# Shaping a minibinder against a putative quinol monooxygenase

An arginine, long and positively charged, sits between a methionine and a proline in a helical stretch of the target, a putative quinol monooxygenase from Actinomycetes. The surrounding site combines acidic and nonpolar helix residues with a proline-rich loop and nearby strands.

Target sequence: MPDPSRDGRPRTDGTSPKATFVSINQMQPKDGQRDQLIALLTEFAVSIHAEPGCTHYSVHQAPDETGPLTIIQAYSSVEAFDEHAVWMRPNVPRLAALLAAPLRPPVLYESVPLSGNPKESLRPGPA

Starting minibinder, 79 residues: MKFELGRDNYDKILEKISEKDKEALEVIEEFIENSDFDNKSSDELYDEFLEYLKEMGMDEDRAFEVKWDFEILIQRKKQ

Backbone model:
Amino acid sequence: MPDPSRDGRPRTDGTSPKATFVSINQMQPKDGQRDQLIALLTEFAVSIHAEPGCTHYSVHQAPDETGPLTIIQAYSSVEAFDEHAVWMRPNVPRLAALLAAPLRPPVLYESVPLSGNPKESLRPGPA
Amino acid sequence: MKFELGRDNYDKILEKISEKDKEALEVIEEFIENSDFDNKSSDELYDEFLEYLKEMGMDEDRAFEVKWDFEILIQRKKQ
């Protein structure tokens, strides 16, 4: 007897999400050094995007161009992030010289997989 | 295996540092051997290490590089 199964969708675990690691760092430039800091972070971009495990690199600031820069990086593994940290080492003195506050080790986050239907249109529309 | 995250990568990053800068690792290891490591916070260790480098007369740019390596290792060791 044929069954009236409507849910023919198999539950396969072959698509287990891979861990992703995100580094978030904030850097307050010294007065008058904001453009130099942006230029230095731009200089890094070619090398950082070329790293085999890097999946994201971006730099952000408030629209009024005040306050810290926020740097967001993503890596496919902790090992890939560690290779980046070692690569970064000779650039630390130049970077630190542009900052008003001490350079801190970046905080590393593990991405939490989000499954299900993405309802990402929660942003307010035009008034 | 207990945890499959990058927590077991301490030996790998230690090796990468050694390949790039053996002297930095030697300075870091000497400091740790002579410190009360287990009874101090990360912030206390960071401050003491910077003073240790200054007492050695290390060039300021060089000290920033060595301190960067130290901070990464402390982060991994405290995890």

Nothing was measured in the laboratory: all structures and effects on binding were computed. Each design was made from the running best, initially the starting sequence, and compared with it. Substitutions always refer to the binder, while the arginine above is the target's R89. At the outset, the model could not place the binder on the target reliably.

## 1. E65A

Incorporating E65A was predicted to leave affinity about the same. The new alanine, in the binder's fourth helix, rested against target R89. It lacked glutamate's ability to pair with that charge, but the uncertain starting pose left it unclear whether any pairing had been lost. The starting sequence remained the running best.

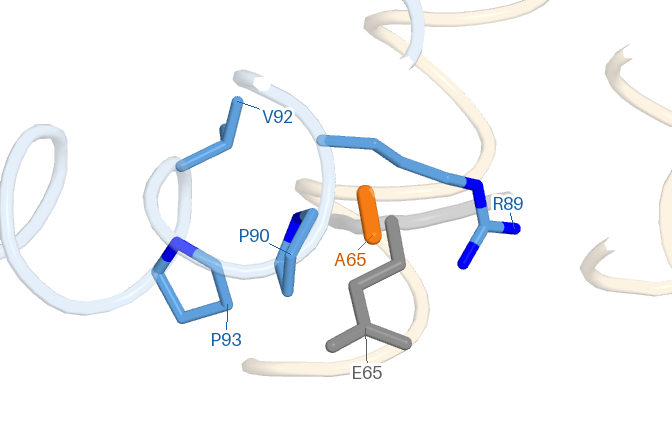
E65A near target R89, P90, V92 and P93, with the old side chain gray, the new one orange and target residues blue. Only one of the repeated predictions is pictured each time, with dashes for its possible hydrogen bonds; some don't hold up in repeat predictions, and the text doesn't count them.

## 2. G6P/D69N

The G6P/D69N variant was expected to lose affinity. Proline replaced a flexible loop glycine, and asparagine removed a negative charge from the fourth helix. With no dependable pose before or after, neither substitution could be singled out, and both were dropped.

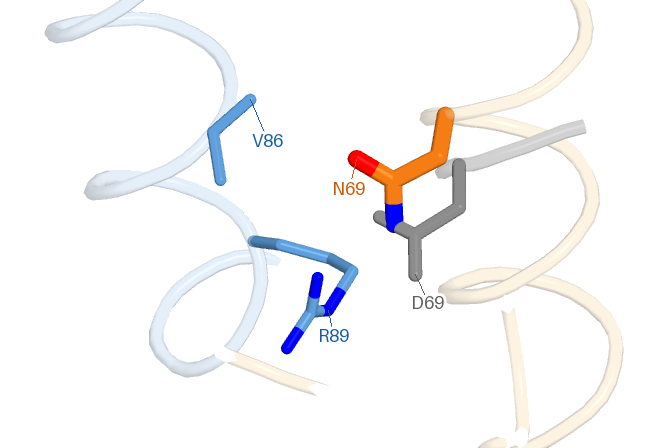
D69N beside target V86 and R89.

## 3. G6K

For the G6K variant, the modelled interface bound much as before. The same loop position now carried a long, positive side chain, yet the binder's placement stayed uncertain. Glycine was retained.

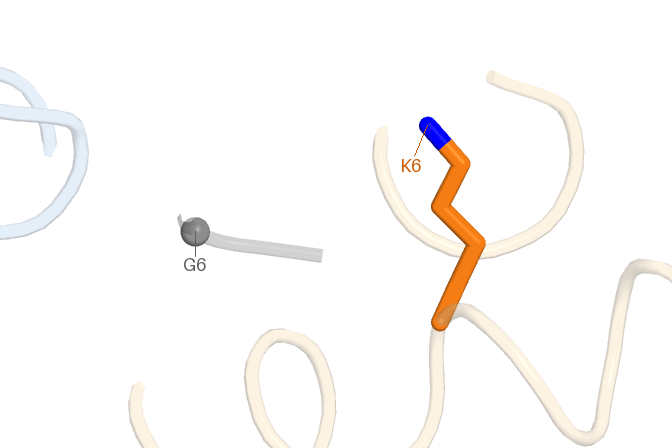
G6K, with the old binder laid onto the new pose and no target residue near enough to draw.

## 4. E65M/R76Y

The model suggested that E65M/R76Y left affinity lower than before. Two charged residues of the fourth helix gave way to a nonpolar methionine and an aromatic tyrosine. There were no trustworthy contacts to explain the decline, and the pair was set aside.

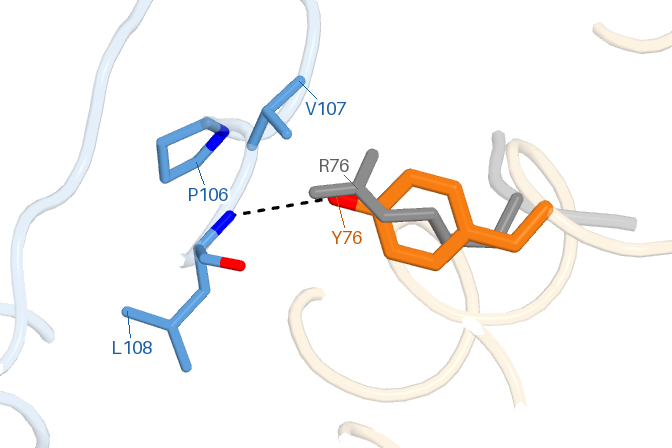
R76Y near target P106, V107 and L108, with the old binder overlaid on the new pose.

## 5. D21R

What D21R did to predicted binding, relative to the running best, was reduce it. The substitution turned a binder loop residue from negative to positive. Repulsion from a target arginine was conceivable, but neither pose was firm enough to show it. Aspartate stayed.

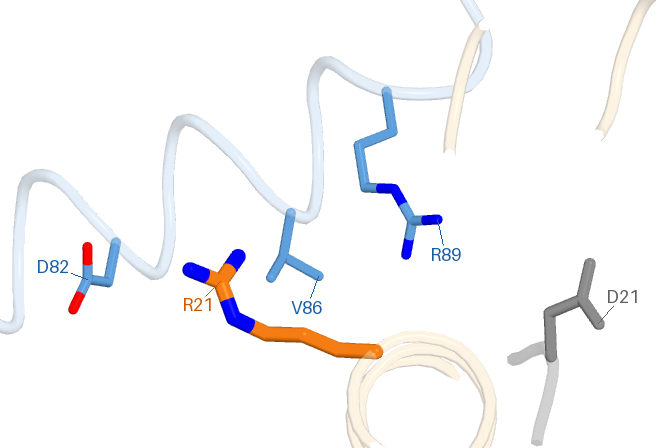
D21R near target D82, V86 and R89, with the old binder superimposed on the new pose.

## 6. K12H/E71I

With K12H/E71I, the target was expected to be held about equally tightly. Histidine replaced a lysine in the first helix, and a branched hydrocarbon replaced an acid in the fourth. The binder still had no settled position, and neither substitution was carried forward.

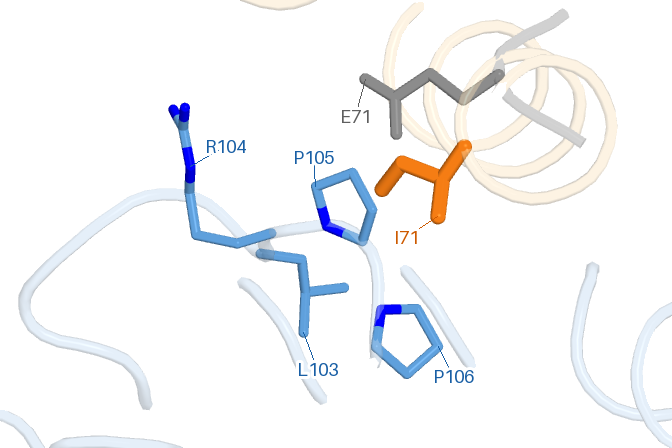
E71I alongside target L103, R104, P105 and P106.

## 7. D21N

Incorporating D21N was predicted to reduce affinity. Asparagine kept roughly the shape of the loop aspartate while removing its charge. Since both neutralizing and reversing that charge had fared worse, an acid seemed useful here, although the poses were too uncertain to identify a partner. Binder D21 was kept.

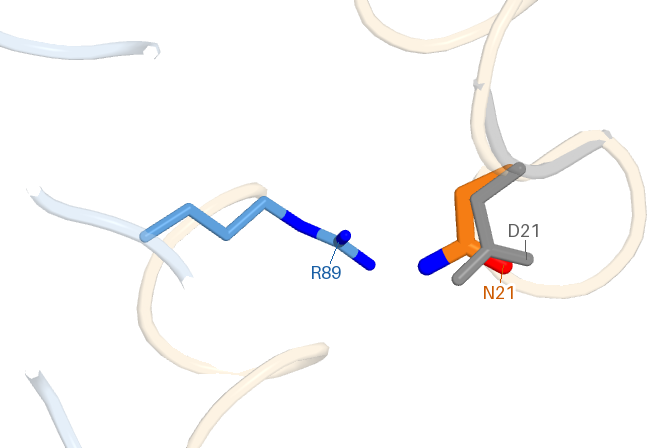
D21N near target R89, with the old binder laid onto the new pose.

## 8. I72H

The I72H variant was predicted to gain affinity. Where the isoleucine had had no definable contacts, histidine in the fourth helix lay against target D82 and A85 and hydrogen-bonded to D82. A ring able both to pack and to donate a hydrogen bond plausibly suited this partly acidic patch and helped settle the pose. This design became the running best.

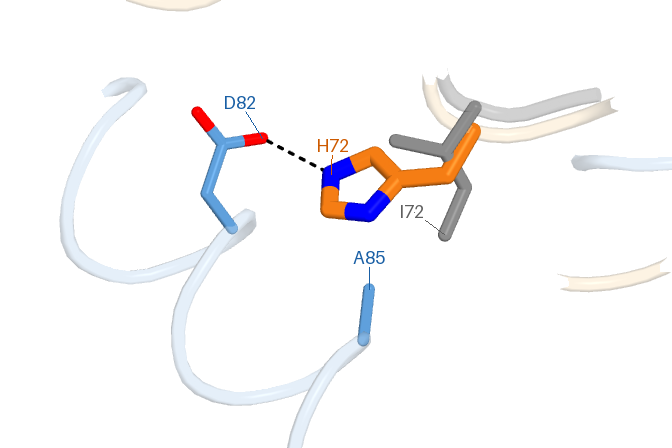
I72H beside target D82 and A85.

## 9. E65I/E71P

For the E65I/E71P variant, the modelled interface bound far worse. In the running best, binder E65 formed a salt bridge with target R89 and touched P93, while binder E71 lay against target P105. After the substitutions, the binder could no longer be placed reliably. Proline lacks the backbone hydrogen that helices depend on, so it may have disrupted the fourth helix, but its effect was not separated from that of E65I. Both were discarded.

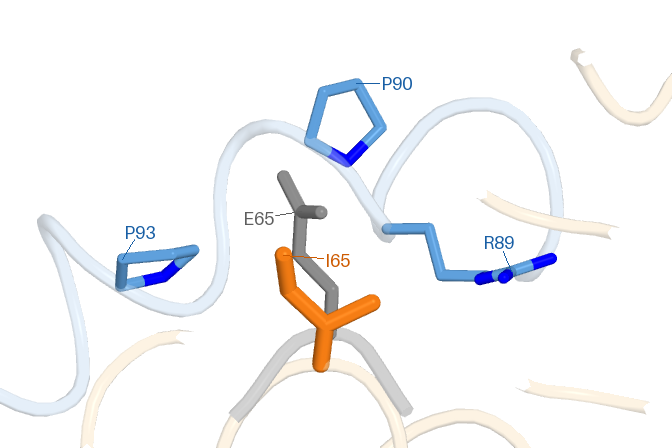
E65I near target R89, P90 and P93.

## 10. K67Y/E71I

The model suggested that K67Y/E71I left affinity higher than before. Both positions lay in the fourth helix, facing the target's proline-rich loop. Tyrosine preserved the lysine's hydrogen bond to the backbone of target L103, and added packing against L103 and a hydrogen bond to R104. Isoleucine met target P105 as glutamate had, but with a nonpolar surface arguably better matched to a proline ring.

Elsewhere, binder Y46 reached target R104 and binder L50 reached target P102. Binder H72 lost its hold on target D82, hydrogen bond included, and binder R76 left target V78. The pair shared the credit and joined I72H in the running best.

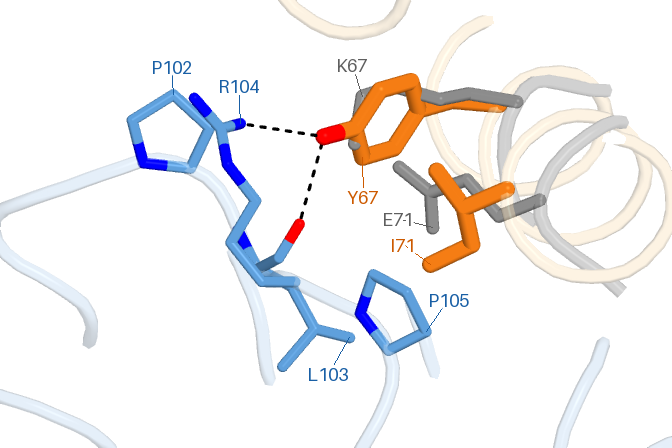
K67Y/E71I with target P102, L103, R104 and P105.

## 11. D69G

The computed effect of D69G was a large reduction in binding. The aspartate, in the fourth helix, had rested against target R89 in a salt bridge, whereas glycine hardly reached it. Binder E65 exchanged its packing against R89 for a backbone hydrogen bond, binder F64 left target P93, and binder D43 lost its salt bridge to target R104. The missing charge and glycine's tendency to loosen helices could both have contributed. Aspartate was retained.

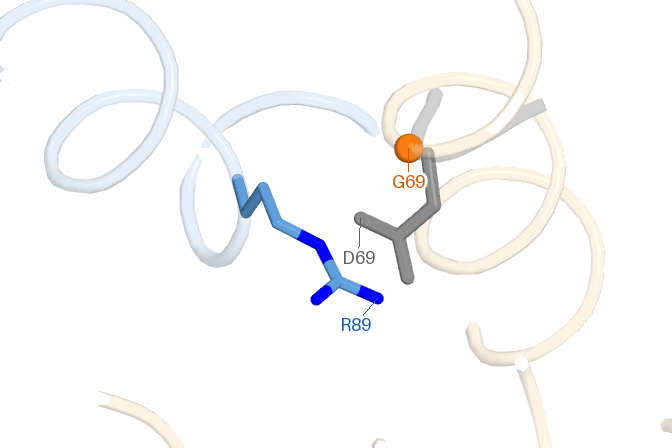
D69G beside target R89.

## 12. Y46L/D61E

Had Y46L/D61E been adopted, the target would have been held about as tightly, by the model's prediction. Leucine in the third helix covered target R104 and P105 as tyrosine had, and the longer acid in the fourth still met target P93.

Binder K2, Q75 and R76 gained contact with target E110, P106 and F81, respectively, while target R104 lost its salt bridge to binder D43 and its hydrogen bond to binder Y67. These shifts may have offset each other. The running best was unchanged.

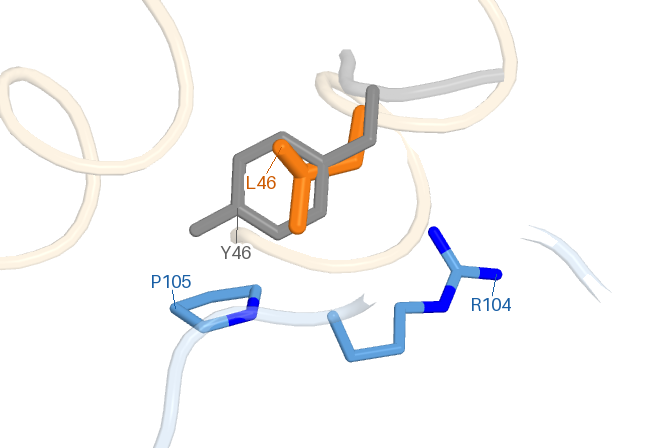
Y46L next to target R104 and P105.

## 13. D61N

Incorporating D61N was not expected to alter affinity appreciably. Asparagine leaned on target P93 just as aspartate and glutamate had, suggesting that this contact needed no negative charge. The substitution was not kept.

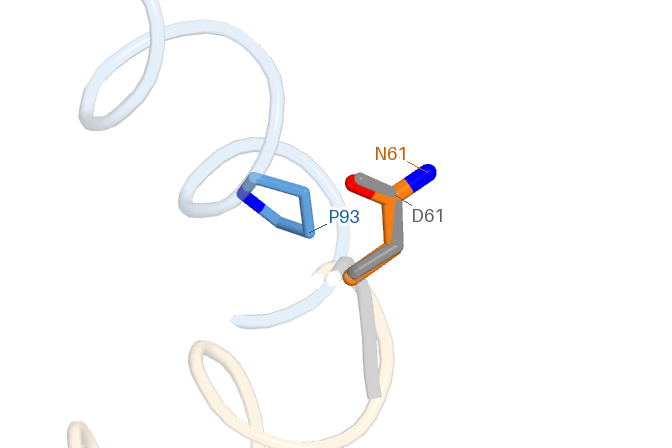
D61N next to target P93.

## 14. L50M

The L50M variant was predicted to keep roughly the affinity of the running best. Leucine in the third helix had touched target P102, whereas the more flexible methionine found no lasting partner. That contact therefore seemed to contribute little. Leucine stayed.

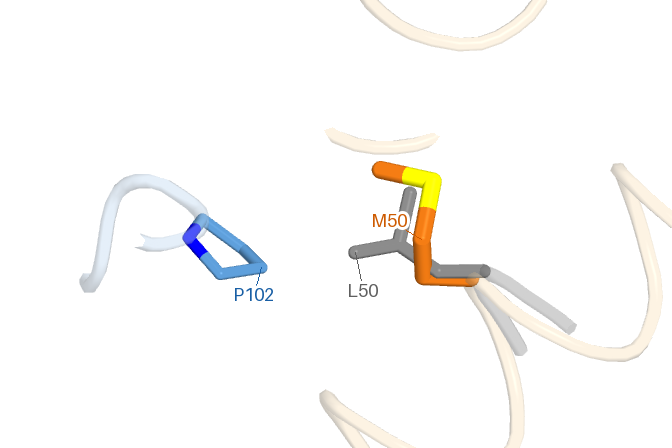
L50M near target P102.

## 15. I13L

For the I13L variant, the modelled interface bound better. Both side chains lay against target D82 from the first helix, but with leucine present, binder N9 hydrogen-bonded to D82 and binder K16 reached target V86. Leucine branches farther from the backbone and generally fits helices more comfortably, which may have helped this one settle against the target. I13L entered the running best.

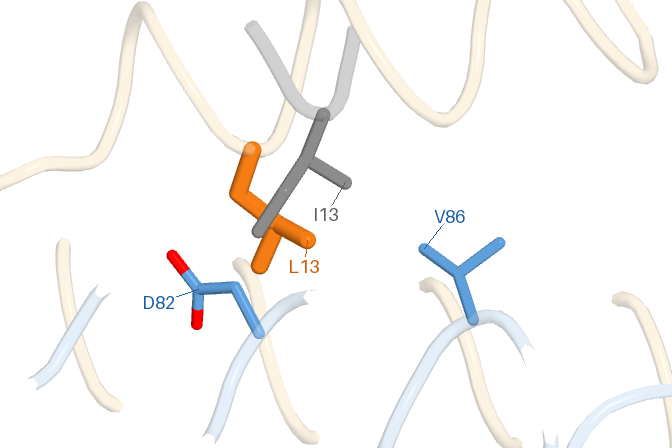
I13L alongside target D82 and V86.

## 16. F64L/R76Y

The model suggested that F64L/R76Y raised affinity. In the fourth helix, leucine maintained phenylalanine's contacts with target P93 and A96 using less bulk. Farther along, tyrosine replaced arginine's salt bridge to target D82 with a hydrogen bond and packing against the same residue. The contacts just gained by binder N9 and K16 disappeared.

Either a neater nonpolar fit or the tyrosine's broad ring could have helped. R76Y had also appeared in design 4, but with a different partner and parent, so its own effect remained unknown. Both substitutions were carried forward.

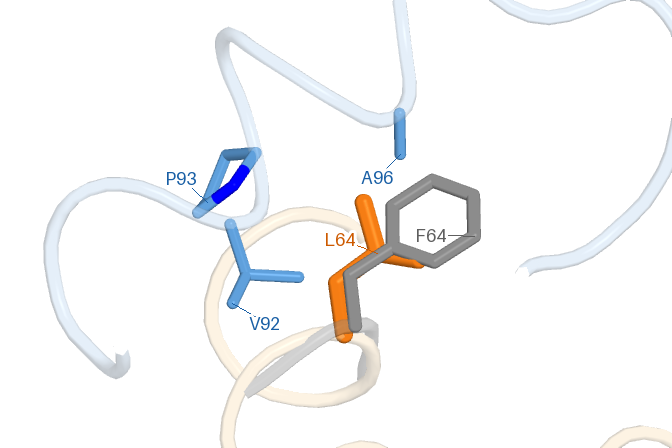
F64L beside target V92, P93 and A96.

## 17. N9Q

What N9Q did to predicted binding was essentially nothing. Asparagine in the first helix only grazed target V78 and D82, while the longer glutamine made fuller contact with V78. A polar amide presumably had little to gain beside a valine, and asparagine was retained.

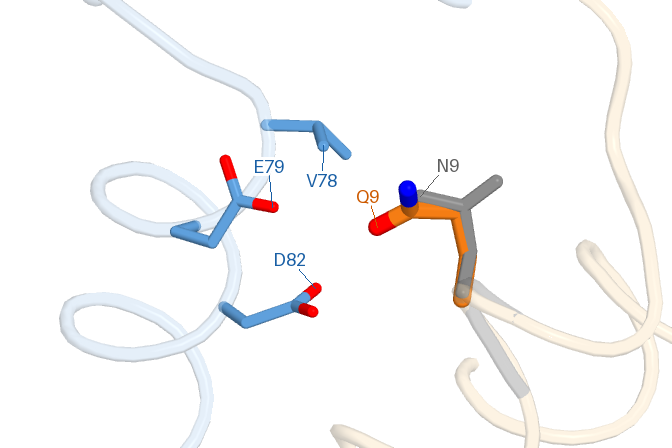
N9Q near target V78, E79 and D82.

## 18. L64Q/E65R

With L64Q/E65R in place, the target was expected to be held about as firmly as before. Glutamine kept leucine's contacts with target P93 and A96. Arginine still lay against target R89 and P93, but put a positive charge beside R89 where glutamate had formed a salt bridge.

Rearrangements may have absorbed that cost: binder R62 no longer held its own positive charge near target R89, binder K20 gained packing there as binder D21 lost it, and binder Y67 reached target P102. Neither substitution was adopted.

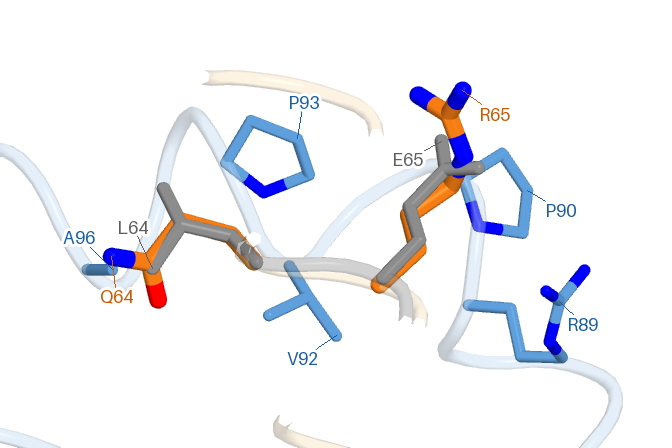
L64Q/E65R with target R89, P90, V92, P93 and A96.

## 19. Y67I

Incorporating Y67I was predicted to reduce affinity sharply. Tyrosine had lain against target L103 and hydrogen-bonded to its backbone and to R104, whereas isoleucine made no persistent contact. Target R104 also lost its salt bridge to binder D43 and its packing with binder I71. Binder Y46 picked up a hydrogen bond to the target L103 backbone without rescuing the design. Unlike tyrosine or the original lysine, isoleucine lacked length and a polar tip, which probably explained its poor fit. Tyrosine was kept.

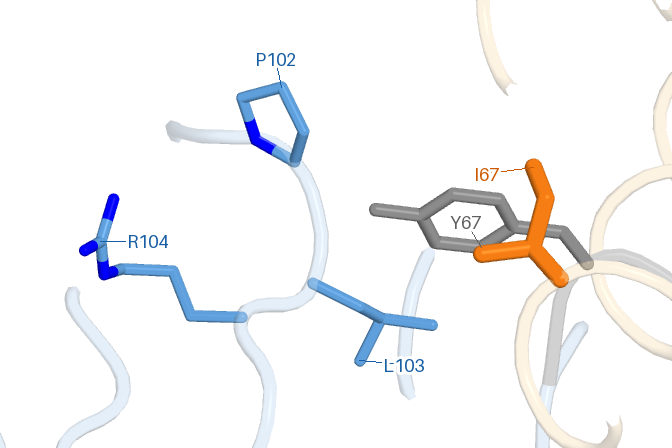
Y67I near target P102, L103 and R104.

## The resulting binder

The overall best was design 16, carrying I13L/F64L/K67Y/E71I/I72H/R76Y. It was predicted to bind far better than the starting sequence, and its interface was modelled with confidence.

Final sequence: MKFELGRDNYDKLLEKISEKDKEALEVIEEFIENSDFDNKSSDELYDEFLEYLKEMGMDEDRALEVYWDFIHLIQYKKQ

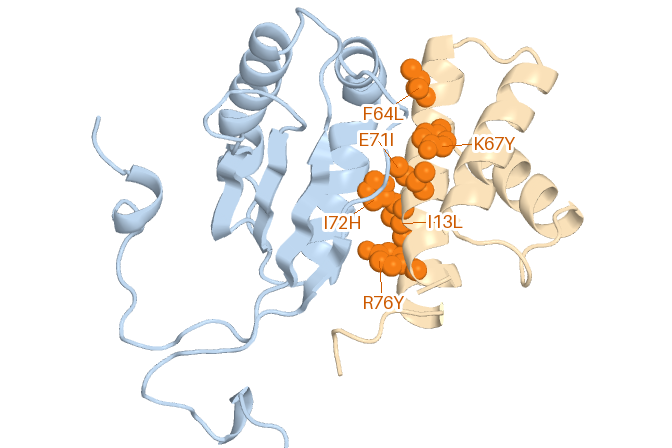
The whole final complex, with the target pale blue, the binder pale orange and side chains that differ from the start shown as orange spheres.

## What this target wants from a binder

The predictions favored a binder whose fourth helix spanned the target's helical face and proline-rich loop. Around target R89 they favored acids: binder D21, E65 and D69 all formed salt bridges with it. Single substitutions supported keeping D21 and especially D69, whereas position 65 was more tolerant. Binder W68, never varied, lay against target M88, R89, V92 and L103 and hydrogen-bonded to the backbone of A85.

At the target loop, the preferred combination was a tyrosine at binder position 67, able to pack and to reach the backbone of target L103, with a nonpolar isoleucine at 71 against target R104 and P105. Near target F81, D82 and A85, the model preferred histidine at binder position 72 and leucine at 13. Tyrosine at 76, also facing target D82, was favored jointly with leucine at 64 against target P93 and A96.

Binder positions 9, 50 and 61 accepted conservative substitutions with little computed effect. The predictions argued against removing the acid at 21 or 69, placing a short nonpolar side chain at 67, and designs that put glycine or proline into the middle of the fourth helix.